Student: The target is a bacterial cupin type-2 domain-containing protein.

Target sequence: MGMAYKTQESAEALWVIRDKVQFMGEVPEMGLSVLEVTVPPGSGTPPHKHQSIEIFRVLSGEITFTLFDSAPPTQIVAHAGDVLTLRSYQPHNYVNTGTLPAQMLSIVENSMSRFFRDLGHTEVPPAGPPSNEEIEAVMAACQRHGIEILNI

Starting binder: MKQTKMSKKEFLEFLKNIPEWVREQLKNQMGEEFEDVLEKTPEKDLEVYLNDDGIVLVLFKDKFPVIFRVKR

In silico complex, binder last:
């Protein structure tokens, strides 16, 4: 296989609830996907865990990560340049607690990419919090893809 | 990464003096009547933490956590 190259402008994009997920590349022999995720202010994930590891590098803005494997949970405000690595099944969430969109590089296992493709839409979502229907769709997709939503 | 735990009473007092940009975060996550929701939540079902970066974490027994910034 030759070298793969992708510009952000040419990358396939899907919206997963309110976050934009761009598919920047793959390393198939390692089962990894390289993503860029754009997170609007106030957007984030519920507490969850999954088999896929995740590596995040914040490219712009800030993201608050919460790790639920301790009591009380550990919170980390990651800024541009910072890296967070999440082990398989490490319970976590993130929220953009800033006032500007945040962008981060995300490296995940392909099982997580399949989840994003199953749930993602090509159309720009409405502003504001997700509807009950959108939440139900997330819960169903999580169940199909082995993503455990946590009641912490 | 230093966190300070707040009692329910301390948290409700804290909320009385928050600026609108903080209040808006709570409204967006909990609705317009977030103060009433918090008032009715028993102490044993609520944990509140504030960290050095000005991030508040509110843990509930039966709801997803609420996470918001109080310092710009």
């Amino acid at each position: 296989m030759g070298m793969a190259y992708k510009t952000q402008e040419s990358a396939e994009a899907l919206w997963v609830i309110r976050d934009k997920v761009q598919f920047m590349g793959e390393v198939p022999e390692m089962g990894l996907s390289v993503l860029e995720v754009t997170v609007p202010p106030g957007s984030g994930t519920p507490p969850h865990k999954h088999q896929s590891i995740e590596i995040f590098r914040v490219l712009s803005g800030e993201i608050t990560f919460t790790l639920f494997d301790s009591a009380p949970p550990t919170q980390i405000v990651a800024h541009a340049g910072d890296v967070l690595t999440l082990r398989s099944y490490q319970p976590h969430n993130y929220v953009n607690t800033g006032t500007l969109p945040a962008q981060m590089l995300s490296i995940v296992e392909n099982s997580m990419s399949r989840f994003f493709r199953d749930l993602g839409h090509t159309e720009v979502p409405p502003a504001g919090p997700p509807s009950n229907e959108e939440i139900e769709a997330v819960m169903a997709a999580c169940q199909r893809h082995g993503i455990e939503i946590l009641n912490i | 990464m230093k966190q300070t735990k707040m009692s329910k009473k301390e948290f409700l007092e804290f909320l009385k003096n928050i600026p609108e940009w903080v209040r808006e975060q709570l409204k967006n996550q909990m609705g317009e009547e977030f103060e009433d929701v918090l008032e009715k939540t028993p102490e044993k079902d609520l944990e509140v933490y504030l960290n050095d970066d000005g991030i508040v974490l509110v843990l509930f027994k039966d709801k997803f956590p609420v996470i918001f910034r109080v310092k710009r």

Tutor: All structures and binding outcomes here are computed predictions, not measurements.

Student: The first step is I67T, in the binder's fourth strand. What happens?

Tutor: It is predicted to boost binding greatly. Ile67 rests against the target's Val95; threonine keeps that contact and adds the target's Thr64. A smaller side chain with a hydroxyl may suit this partly polar patch of sheet. The variant becomes the incumbent, the best design so far and the base for further substitutions.

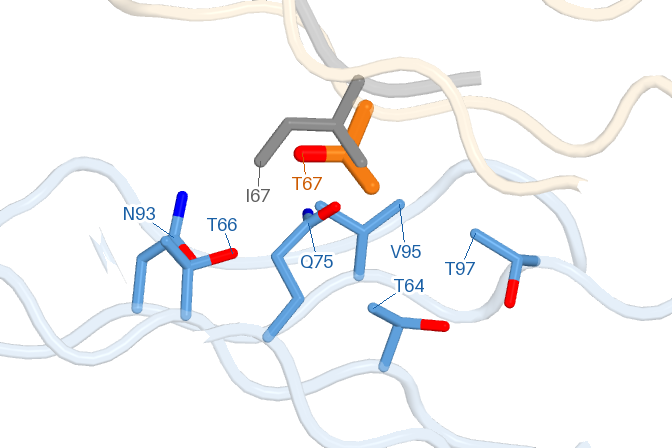
I67T near target Thr64 and Val95, with the old side chain gray, the new one orange and target residues blue. Dashes in these pictures mark polar contacts in a single prediction; a bond that most other predictions lack is treated as absent in the text.

Student: What about Y49N, L59A, F68M and R69F together, across strands two to four?

Tutor: They come out far behind in the prediction. In the incumbent, Tyr49 and Leu59 lie against target Pro72 and Pro73 respectively, Phe68 grazes target Thr97, and Arg69 forms a salt bridge with target Glu62. The variant cannot be placed reliably, so its contacts are unknown. Losing the charge and trimming the side chains beside the prolines could both matter.

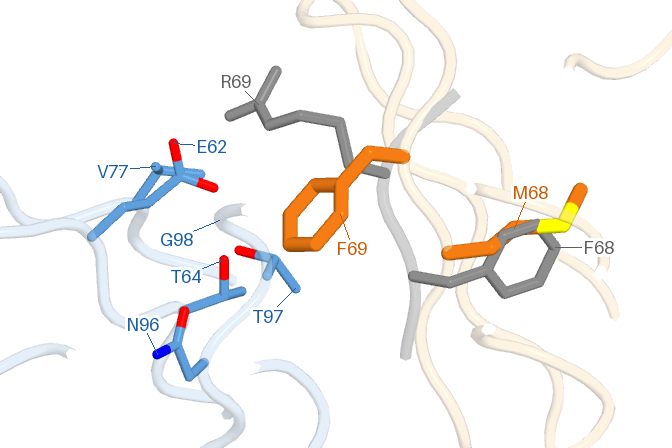
R69F and F68M near target Glu62 and Thr97, with the variant laid onto the incumbent's pose.

Student: And I55L, in the third strand?

Tutor: That is expected to hurt. Ile55 touches target Val77 and Thr97, while leucine trades Thr97 for Thr64. Binder Thr67 gains a hydrogen bond to target Gln75, but binder Asp53, Leu57 and Leu59 lose contacts. Moving the side chain's branch point may shift how the sheets meet. Ile55 stays.

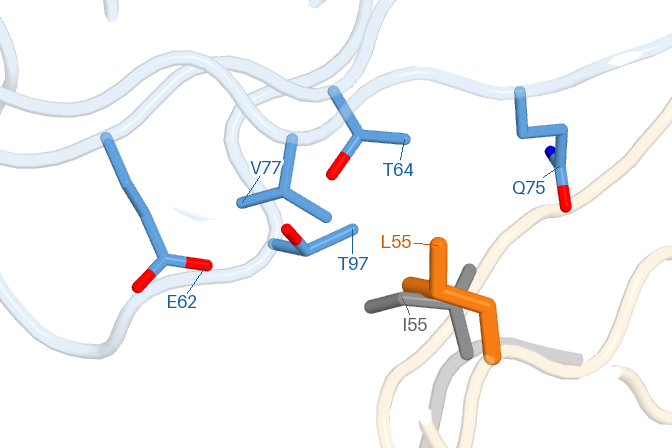
I55L beside target Thr64, Val77 and Thr97.

Student: How do L59F, T67Q, R69W and R72N fare, from the third strand to the tail?

Tutor: This variant is predicted to bind much more weakly. The incumbent's Leu59 meets target Pro73, its Thr67 meets target Thr64 and Val95, its Arg69 pairs with target Glu62, and its Arg72 skims target Thr99. No dependable pose emerges for the replacements. Added bulk and the missing salt bridge are plausible causes, but cannot be separated.

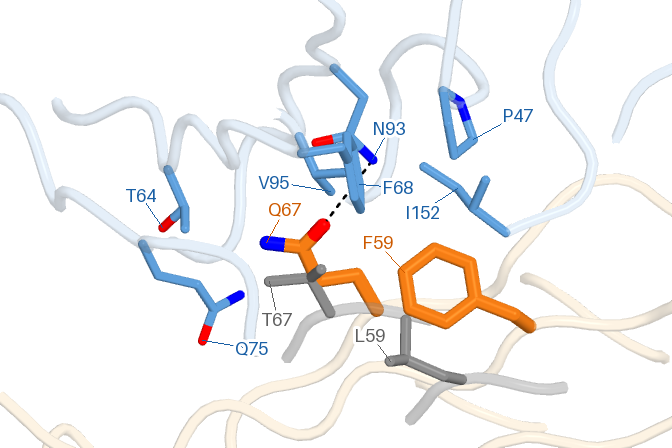
T67Q and L59F with target Thr64, Phe68, Gln75 and Val95.

Student: What does Q25N do in the second helix?

Tutor: It comes out far ahead in the prediction. Gln25 only brushes target Thr97, whereas asparagine settles against it and hydrogen-bonds to the backbone of target Asn96 and Gly98. The shorter amide seems to let the helix fit the target's loops: binder Trp21 now meets target Thr99, binder Gln29 meets target Gly42, and binder Asn28 bonds to the backbone of target Pro41. Although binder Gln3, Tyr49 and Asp53 lose interactions, this is the new incumbent.

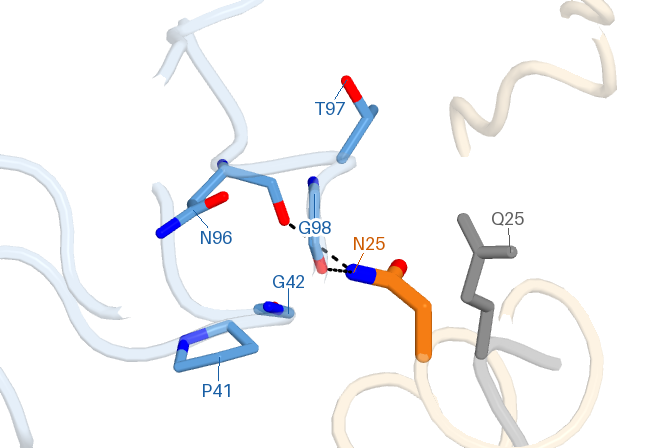
Q25N beside target Asn96, Thr97 and Gly98.

Student: Next is D53E, in the loop between strands two and three.

Tutor: Predicted binding is essentially unchanged. Neither aspartate nor glutamate holds a lasting contact with the target here, and the charge is the same. The incumbent stands.

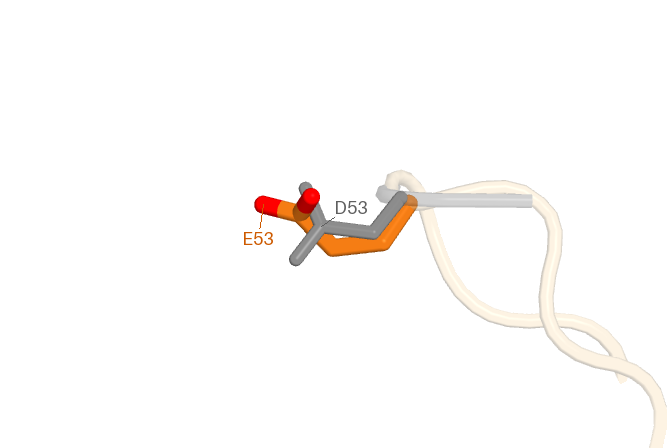
D53E, with no target residue near enough to draw.

Student: What about E20D, N25K, L26A and M30F, all in the second helix?

Tutor: Together they are predicted to diminish binding sharply. Lys25 bonds to the backbone of target Gly42 in place of Asn96 and Gly98, and binder Trp21 and Asn28 lose their holds on target Thr99 and Pro41. Binder positions 20 and 26 have no stable contact before or after, and Phe30 lacks methionine's faint touch on target Pro129. Losing Asn25 is a likely cause, though this step does not isolate it.

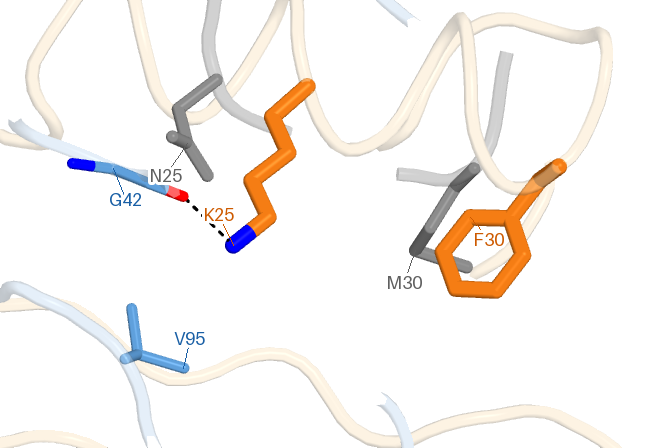
N25K and M30F near target Gly42 and Val95, with the old binder laid onto the new pose.

Student: And F64W, in the loop before the fourth strand?

Tutor: It comes out about level in the prediction. Phenylalanine sits against target Pro46 and Ile149, tryptophan against target Pro46 and Ile135. That looks like an even exchange of hydrophobic contacts, and the incumbent keeps Phe64.

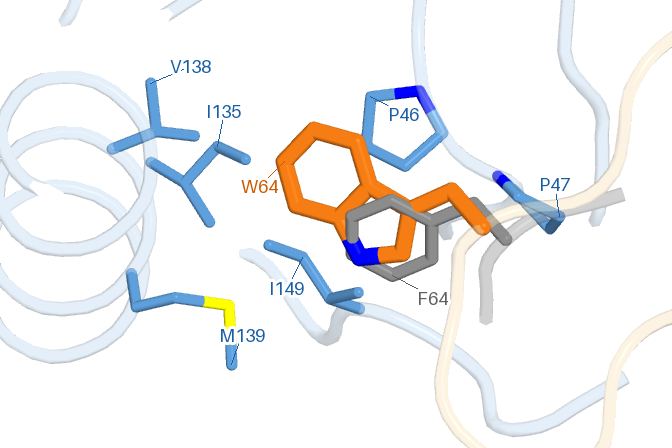
F64W among target Pro46, Ile135 and Ile149.

Student: What happens with I55A?

Tutor: Expected binding hardly moves, so the incumbent remains. Ile55 now covers target Thr64, Gln75 and Val77, while alanine reaches only Gln75. In apparent compensation, binder Gln3 and Asn51 bond to the target backbone at Pro73 and Gln75, and binder Tyr49 returns to target Pro72. Leucine's earlier problem may therefore have been its shape, since bulk seems dispensable here.

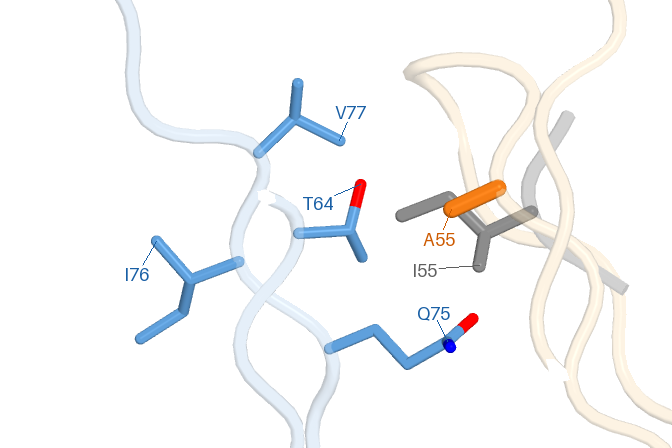
I55A facing target Thr64, Gln75 and Val77.

Student: The next step combines K27H and N28G in the helix with L57Y and R69L in the sheet.

Tutor: That is expected to hurt badly. Before, binder Lys27 just reaches target Pro129, Asn28 bonds to the backbone of target Pro41, and Leu57 leans on target Pro73. Binder Arg69 pairs with target Glu62 while lying across Val77 and Thr97. The new pose is too uncertain to read, but leucine cannot form a salt bridge, and glycine may loosen the helix.

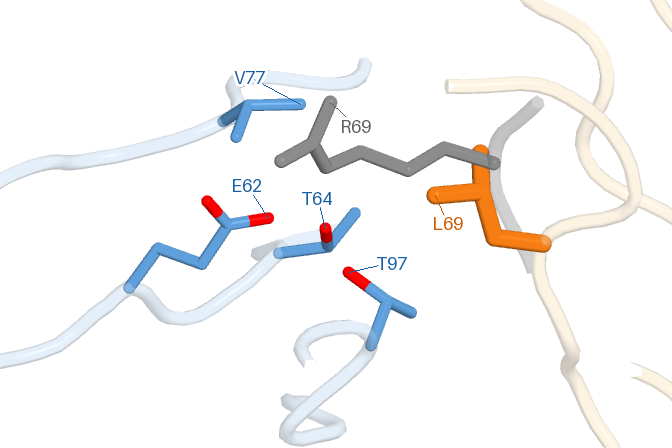
R69L near target Glu62, Val77 and Thr97.

Student: How does N25F do on its own?

Tutor: It is predicted to bind more weakly. The ring contacts target Gly42 and Thr97 but cannot make asparagine's hydrogen bonds to the target backbone. Binder Trp21 and Asn28 also let go of target Thr99 and Pro41. This suggests that a well-placed amide matters more here than nonpolar surface.

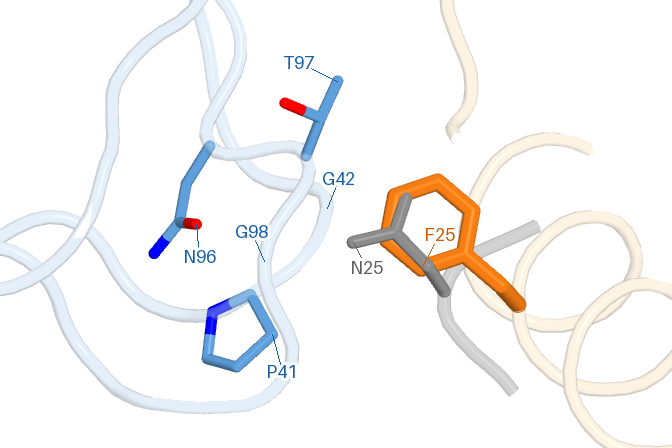
N25F beside target Gly42, Asn96, Thr97 and Gly98.

Student: What about Q29R in the helix, with T67L, F68S and R69T in the fourth strand?

Tutor: The prediction puts them far behind. They replace Gln29 against target Gly42, Thr67 against target Thr64, Phe68 at the edge of target Thr97, and Arg69 opposite target Glu62. Without a trustworthy pose, new contacts cannot explain the drop, though the salt bridge is again a suspect.

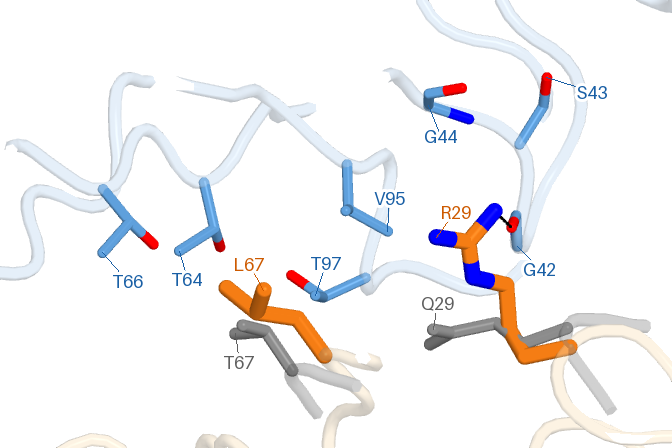
T67L and Q29R with target Gly42, Thr64 and Val95.

Student: And Q29D alone?

Tutor: It is predicted to diminish binding greatly. Gln29 fits against target Gly42, which aspartate scarcely reaches, and binder Asn25 loses its bond to target Asn96 and its packing on Thr97. A short, negatively charged side chain may sit poorly near the loop's backbone carbonyls and unsettle its neighbors.

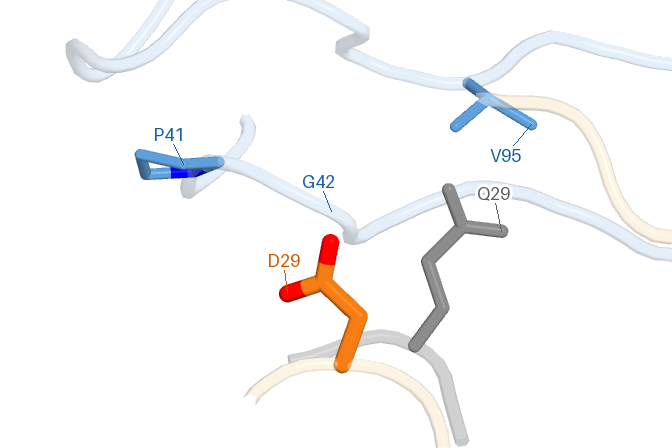
Q29D near target Pro41 and Gly42.

Student: What comes of V22S and M30L in the second helix, plus I55A and the terminal R72Q?

Tutor: Predicted binding stays about the same. Binder position 22 has no persistent contact either way, position 30 still grazes target Pro129, and position 72 gives up only a marginal touch on target Thr99. Ala55 loses most of isoleucine's packing, perhaps offset by new interactions from binder Gln3, Tyr49 and Asn51. The set is not adopted.

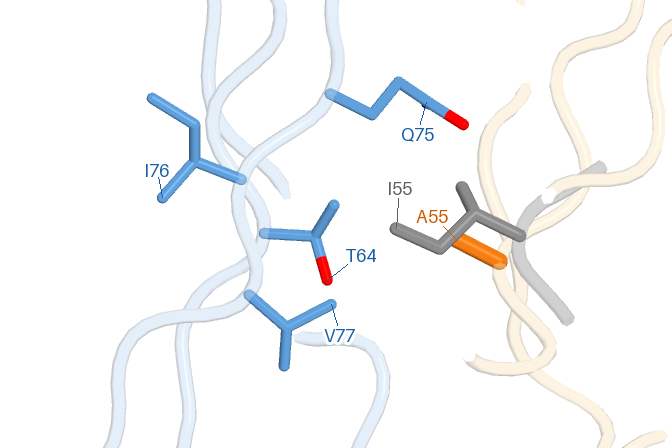
I55A with target Gln75 and Val77.

Student: And Q29I, N51Q in the second strand, I55A and R69V?

Tutor: That design is predicted to bind far more weakly. Gln51 engages target Gln75 more fully than asparagine does, with a backbone hydrogen bond, and Ala55 retains only Gln75. But Ile29 hardly meets target Gly42, and Val69 keeps target Thr97 while losing Glu62 and Val77. Binder Asn25 and Asn28 lose their bonds to target Asn96 and Pro41. Since I55A alone is neutral, suspicion falls mainly on binder positions 29 and 69.

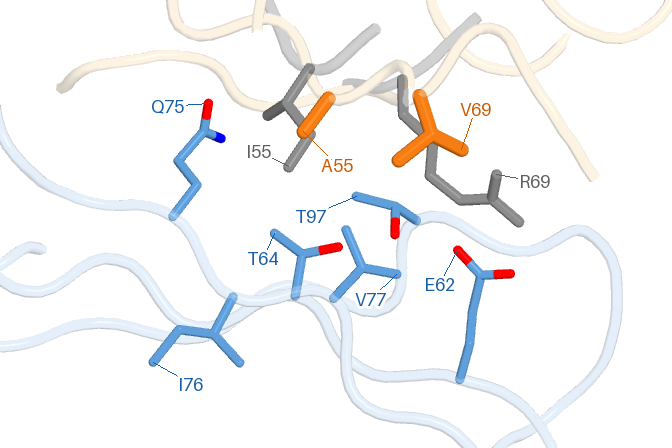
R69V and I55A near target Glu62, Gln75, Val77 and Thr97.

Student: What about L38F, in the third helix, with D53E, I55A and F64W?

Tutor: The combination is expected to help, and becomes the incumbent. Trp64 keeps phenylalanine's partners, target Pro46 and Ile149, and adds Pro47 and Met139, a nonpolar patch suited to a broad ring. Glu53 reaches target Val77 where aspartate had no firm contact, Ala55 keeps only target Gln75, and binder Leu57 gains target Thr66. Neither Leu38 nor Phe38 consistently touches the target. The other substitutions are each neutral alone and L38F is never tested alone, so none can take the credit.

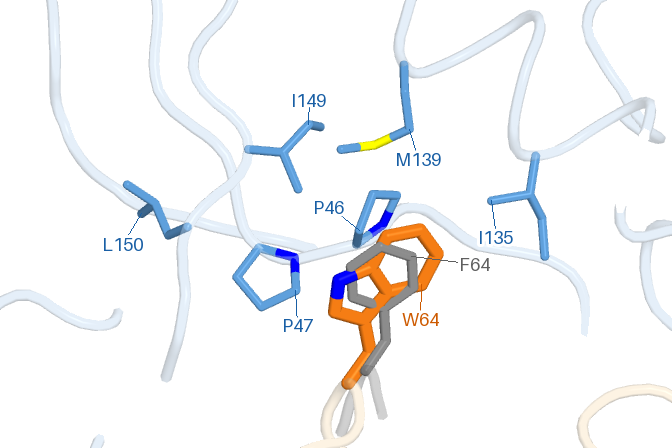
F64W among target Pro46, Pro47, Met139 and Ile149.

Student: Which design is best overall?

Tutor: This incumbent, carrying Q25N, L38F, D53E, I55A, F64W and I67T. It is predicted to bind much more tightly than the start, with a confidently modelled interface.

Final binder: MKQTKMSKKEFLEFLKNIPEWVRENLKNQMGEEFEDVFEKTPEKDLEVYLNDEGAVLVLFKDKWPVTFRVKR

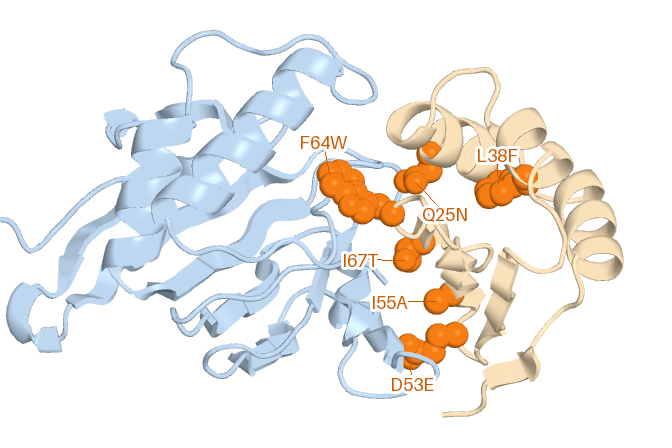
The whole final complex, with the target pale blue, the binder pale orange and side chains that differ from the start as orange spheres.

Student: So what does this target want from a binder?

Tutor: The predictions most clearly favor small polar side chains at two binder positions: asparagine at 25, bonding to the target backbone at Asn96 and Gly98, and threonine at 67, against target Thr64 and Val95. They also favor glutamine at 29 beside target Gly42, with binder Trp21 and Asn28 supporting the helix's contacts. Arginine at 69, paired with target Glu62, looks worth keeping: every variant lacking it falls far behind, though always with other substitutions present.

Around these, binder Tyr49, Leu57 and Leu59 give nonpolar cover to target Pro72 and Pro73, while an aromatic at 64 and binder Pro65 cover target Pro46 and Pro47. Binder position 55 accepts isoleucine or alanine. The predictions disfavor leucine there, phenylalanine and possibly lysine at 25, and especially aspartate at 29.